Mutating a minibinder against a DUF6471 protein

The target is a DUF6471 domain-containing protein from Burkholderiales.

Target sequence: MDKEWEAEAKQLLKAELARQGVTYRELVSKLEVLGIKDDEKAIGNRISRGKFTLVFFLQCMRAIGVQQVDLRDRTKRADIGGSRTPW

Starting binder sequence: PSFEFTLEELEREIREIRRQYEDAKRYIASNSDISPEVRARLLRMAEGWHAFRMEFYRRALEELERAAQ

Every structure here, like every gain, loss or lack of change, is computed rather than measured.

Problem 1. What does the loop mutation N31L do to the starting binder?

Solution. It is expected to enhance affinity greatly, and the variant becomes the running best. Asn31 hydrogen-bonds to target Arg62, whereas leucine packs against that arginine, as binder Tyr27 now does too. Covering the arginine's hydrocarbon stem may be worth more than an exposed hydrogen bond.

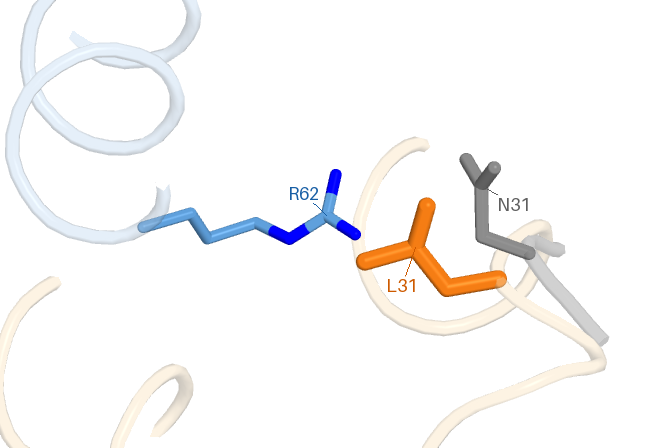
N31L beside target Arg62, with the old side chain overlaid in gray, the new one in orange and the target residue in blue. Only one of the repeated predictions is pictured each time, with dashes for its possible hydrogen bonds; the text counts only contacts that most of the models share.

Problem 2. How does Y27D, in helix 1, compare with the running best?

Solution. A large reduction in affinity is expected. Tyr27 lies against target Val55, Gln59 and Arg62 and hydrogen-bonds to Arg62, while the variant cannot be placed reliably. Aspartate could pair with arginine in principle, but probably cannot replace the ring's reach and surface.

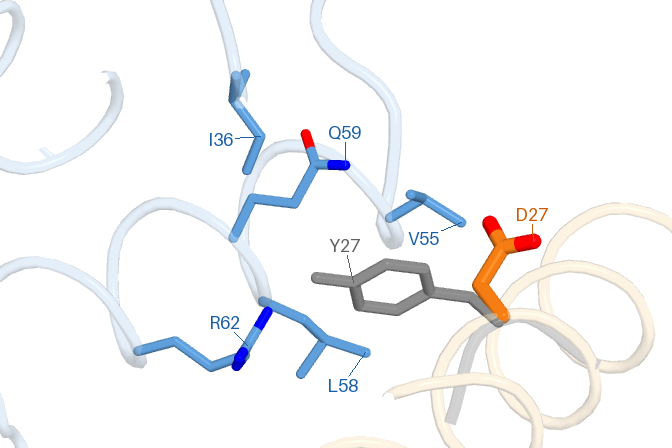
Y27D overlaid on the earlier pose, near target Val55, Gln59 and Arg62.

Problem 3. What follows from E9G in helix 1 with R41S and R53A in helix 2?

Solution. Predicted affinity stays about level, so none is kept. Gly9 loses the glutamate's contact with target Met1, Ser41 adds a hydrogen bond to the backbone of target Gln67, and Ala53 still touches target Trp5. Gains and losses may cancel.

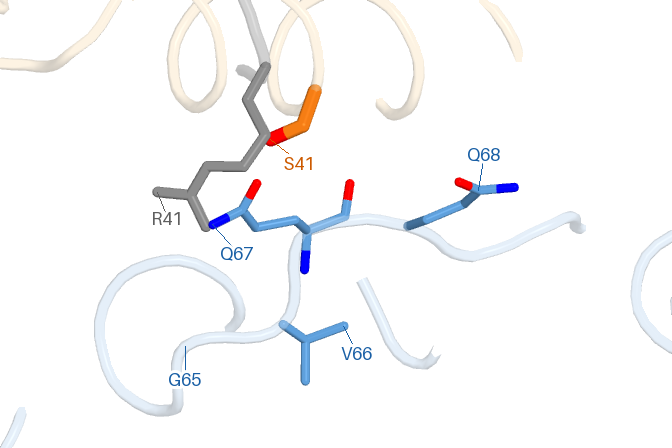
R41S with target Val66, Gln67 and Gln68.

Problem 4. Does V38E, in helix 2, change the prediction?

Solution. Hardly, and valine stays. Val38 has no stable target contact, and glutamate only grazes target Arg62, apparently without forming a useful charge pair.

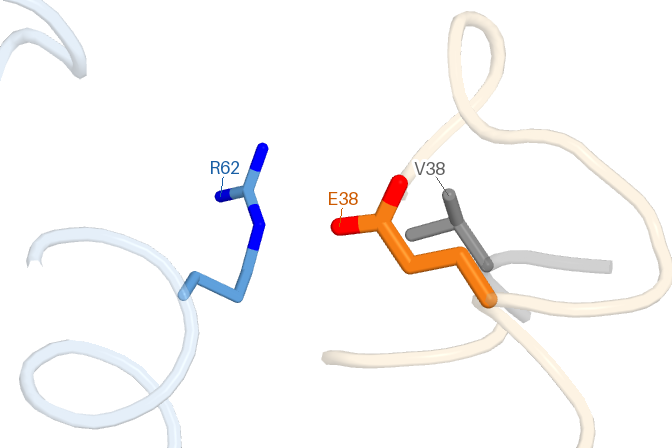
V38E near target Arg62.

Problem 5. What happens with Y27T?

Solution. This mutation is expected to reduce affinity sharply. No dependable binding arrangement emerges once the tyrosine's contacts with target Val55, Gln59 and Arg62 are removed. Threonine also carries a hydroxyl, which suggests that the long aromatic side chain is what matters.

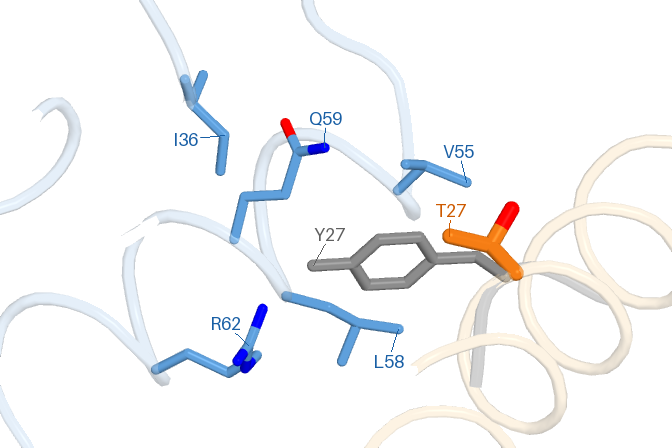
Y27T overlaid on the earlier pose, near target Val55, Gln59 and Arg62.

Problem 6. How does the loop mutation D33Q fare?

Solution. Affinity is expected to remain similar, and the running best stands. Neither side chain engages the target consistently, so the charge here seems unimportant.

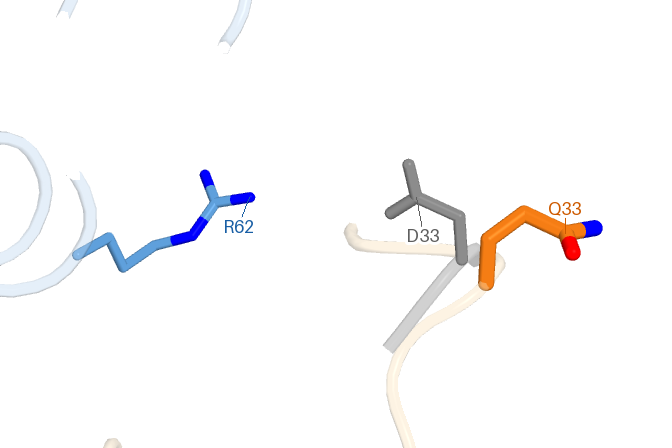
D33Q shown with target Arg62.

Problem 7. What do E13R and I14L in helix 1 do together with F52L in helix 2?

Solution. They are expected to enhance affinity greatly, and all are carried forward. Glu13 sits near the like-charged target Asp2, whereas Arg13 forms a salt bridge with it and hydrogen-bonds to the backbone of target Met1. Binder position 14 makes no lasting contact either way. Phe52 meets target Trp5, Leu12, Leu71 and Arg74, while the smaller Leu52 rests on Trp5 and Glu8. Turning repulsion into attraction is a plausible cause, but the trial isolates no single mutation.

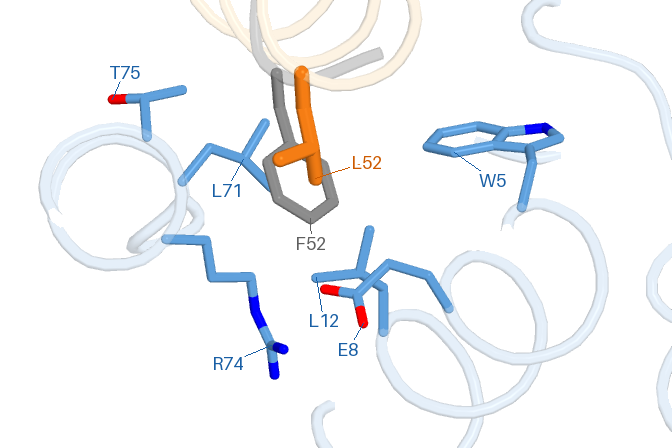
F52L among target Trp5, Glu8, Leu12, Leu71 and Arg74.

Problem 8. What is the effect of R41Q, R53M and F56Y, all in helix 2?

Solution. The set is expected to reduce affinity substantially. Gln41 keeps contact with target Gln67 and adds a hydrogen bond. Met53 stays on target Trp5 but lacks the salt bridge that Arg53 now makes with target Asp2. Phe56 packs against target Glu4, Trp5 and Glu8, whereas tyrosine merely brushes the glutamates. Either loss could be responsible.

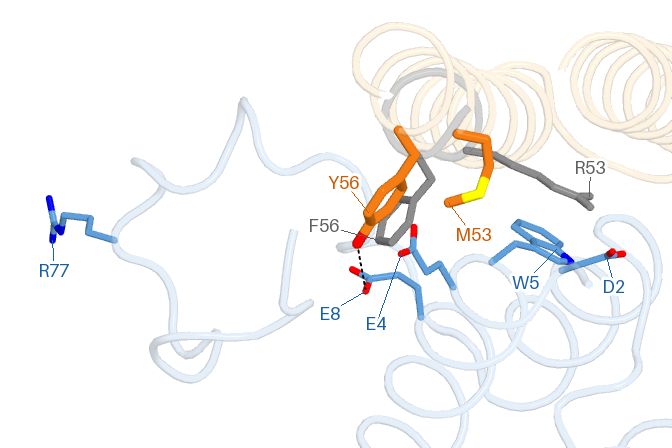
F56Y and R53M with target Asp2, Glu4, Trp5 and Glu8.

Problem 9. What comes of L52I, an exchange of isomers?

Solution. Expected affinity falls steeply. Isoleucine touches target Trp5 and Leu12 instead of Trp5 and Glu8, and the binder shifts, losing the salt bridge from Arg53 to target Asp2 and the contact of Arg41 with target Gln67. Branching next to the backbone may fit poorly here.

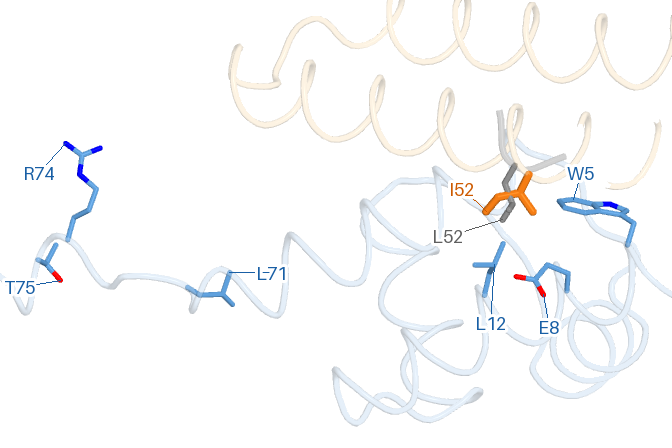
L52I with target Trp5, Glu8 and Leu12.

Problem 10. How does the binder respond to I28W in helix 1?

Solution. The mutation is expected to reduce affinity severely. Ile28 sits against target Leu58, and with tryptophan the complex has no trustworthy geometry. The indole is probably too bulky for the space.

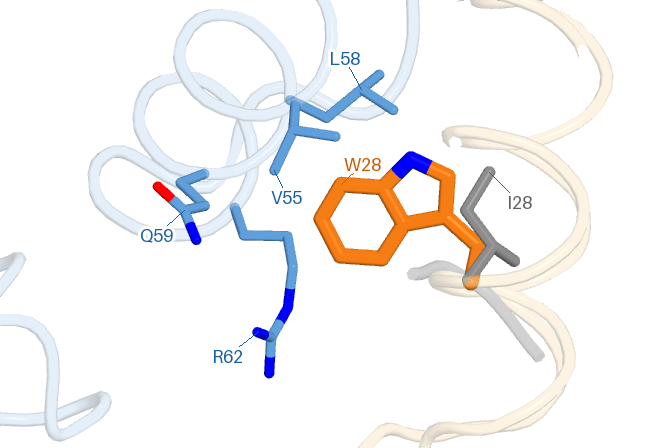
I28W overlaid on the earlier pose, near target Val55, Leu58 and Arg62.

Problem 11. What does R41S do alone?

Solution. It is expected to enhance affinity and joins the running best. Serine touches target Gln67 just as arginine does, while binder Tyr27 and Leu52 lose contact with target Leu58 and Glu8, respectively. These contacts do not explain the gain. In trial 3, the accompanying mutations or the different background may have masked it.

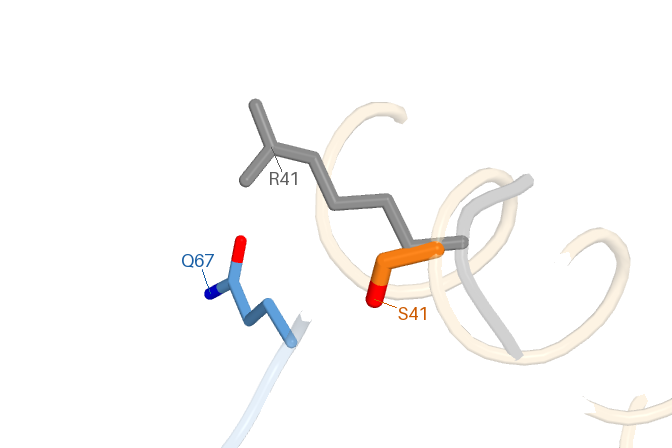
R41S beside target Gln67.

Problem 12. How do W49F, E62K and E63W in helix 2 fare?

Solution. Together they are expected to reduce affinity greatly. Trp49 nestles among target Trp5, Ala9, Leu12, Phe52, Leu54, Phe57 and Leu71, and phenylalanine no longer reaches Ala9, Leu12 or Leu71. Binder positions 62 and 63 have no stable contacts before or after. An underfilled hydrophobic pocket is a reasonable suspect, though the other mutations may contribute.

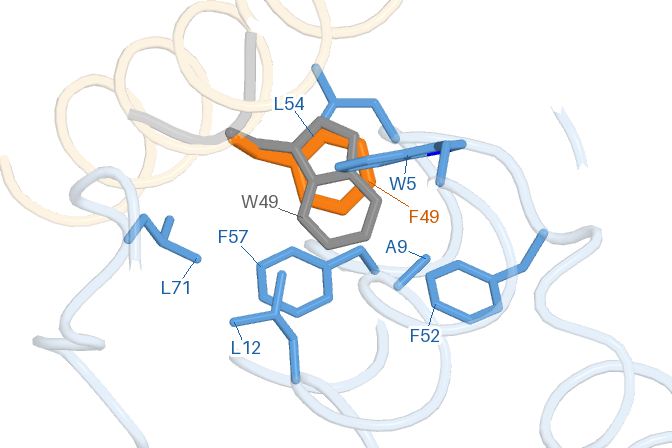
W49F among target Trp5, Ala9, Leu12, Phe52, Leu54, Phe57 and Leu71.

Problem 13. What about W49L by itself?

Solution. Much weaker binding is predicted. Leucine retains target Leu12, Leu54 and Phe57 but gives up Trp5, Ala9, Phe52 and Leu71. A new salt bridge from binder Arg59 to target Asp79 evidently does not compensate, suggesting that the pocket prefers a large aromatic group.

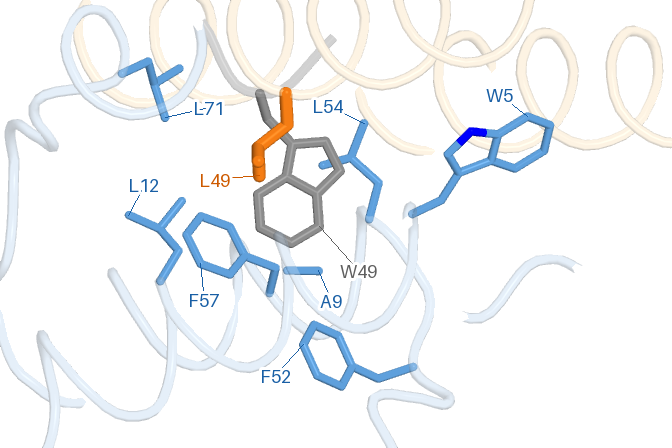
W49L among target Trp5, Leu12, Phe52, Leu54 and Phe57.

Problem 14. Where does A46T, in helix 2, leave the design?

Solution. Its expected affinity is about the same, so alanine remains. Both side chains only skim target Leu54 and Leu58, and threonine's extra bulk appears to add little.

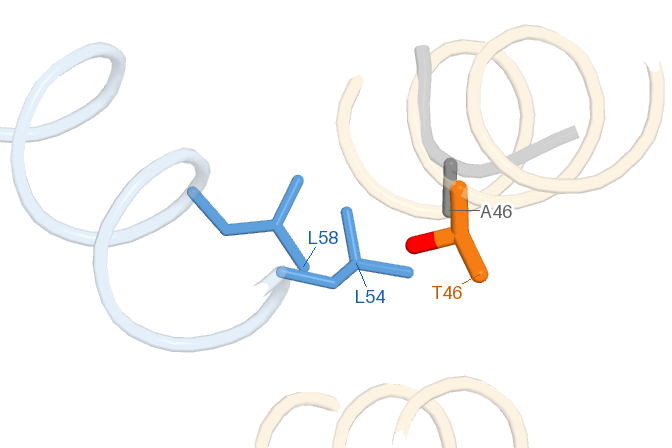
A46T near target Leu54 and Leu58.

Problem 15. What results from E9I in helix 1 with V38P and R59K in helix 2?

Solution. No appreciable change in affinity is expected, and none is adopted. Binder positions 9 and 38 lose faint contacts with target Met1 and Gln67, respectively. Unlike the arginine, Lys59 forms a salt bridge with target Asp73 and a hydrogen bond with target Thr75. Such polar pairs may yield little when water competes for them.

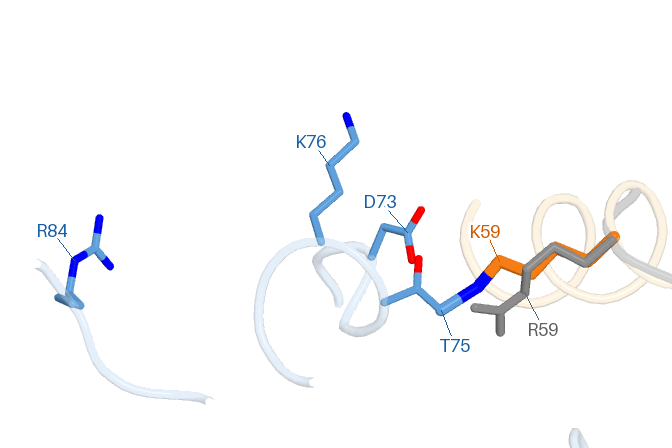
R59K near target Asp73 and Thr75.

Problem 16. How does E9A compare?

Solution. It is predicted to be neutral and is not kept. Alanine drops the glutamate's marginal contact with target Met1, in line with the other trials suggesting that this position matters little.

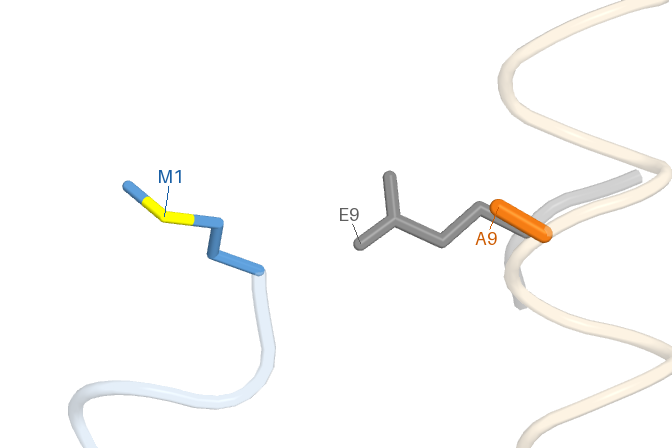
E9A near target Met1.

Problem 17. What do D23G in helix 1, L31V in the loop and R53Q in helix 2 do?

Solution. They are expected to reduce affinity strongly. Gly23, like aspartate, only grazes target Val55, and Val31 still meets target Arg62. Gln53 keeps target Trp5 but loses the salt bridge to Asp2, and binder Gln20 loses its hydrogen bond to the backbone of target Leu54. Glycine may also loosen the helix, so the cause cannot be pinned on one mutation.

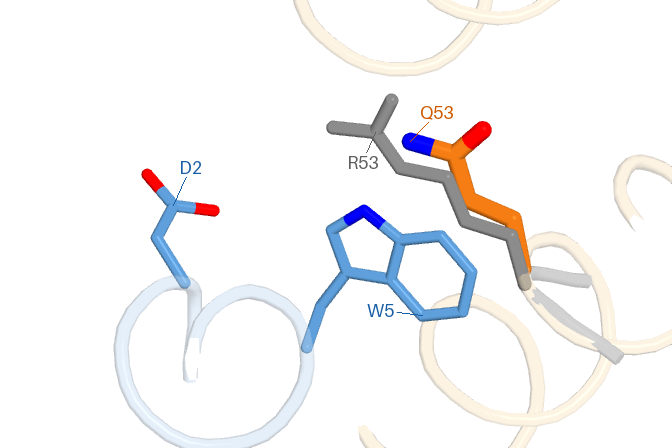
R53Q with target Asp2 and Trp5.

Problem 18. What happens when W49F comes with F5E in helix 1 and M45I in helix 2?

Solution. Affinity is expected to hold roughly steady, leaving the running best in place. Binder position 5 has no stable contact in either form, and Phe49 again misses target Ala9, Leu12 and Leu71. Met45 touches target Met61, Gln67 and Gln68, whereas Ile45 meets Phe57, Leu58, Gln67 and Val69. This more hydrophobic packing may offset the smaller ring, although the companions of W49F in trial 12 could also account for the difference.

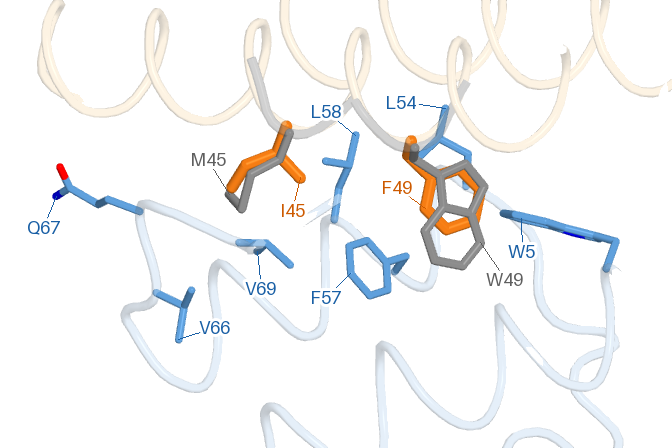
W49F and M45I with target Trp5, Leu54, Phe57, Leu58 and Val69.

Problem 19. What is the effect of E62A in helix 2?

Solution. Predicted affinity is essentially unchanged, and glutamate stays. Neither residue holds a contact with the target, which probably explains the indifference.

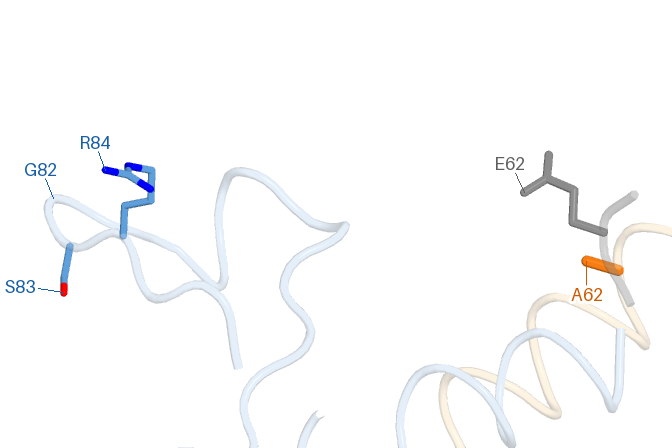
E62A shown with target Gly82, Ser83 and Arg84.

The best design overall carries E13R, I14L, N31L, R41S and F52L, which together are expected to enhance affinity greatly over the start.

Final binder sequence: PSFEFTLEELERRLREIRRQYEDAKRYIASLSDISPEVRASLLRMAEGWHALRMEFYRRALEELERAAQ

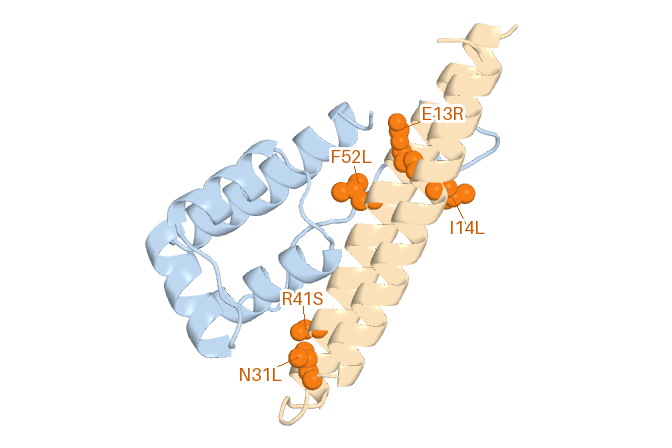
The final complex, with the target in pale blue, the binder in pale orange and the side chains that differ from the start as orange spheres.

For this target, the predictions favor a large aromatic residue at binder position 49, in the pocket lined by target Trp5, Phe52, Leu54 and Phe57. Tryptophan is the safest choice, with phenylalanine tolerated only in the variant that also has Ile45 and Glu5. Nearby, they favor binder Leu52 and Phe56 against target Trp5, and arginines at 13 and 53 facing target Asp2, though much of that evidence comes from combined mutations.

Around target Leu58 and Arg62, they favor the binder's aromatic Tyr27 with the medium-sized hydrophobic Ile28 and Leu31. A small serine at 41 suits target Gln67, and binder Gln20 supplies a hydrogen bond to the backbone of target Leu54. They disfavor short polar residues at binder position 27, tryptophan at 28, leucine at 49 and isoleucine at 52, and show little return from the mutations tried at 9, 33, 38, 46 and 62.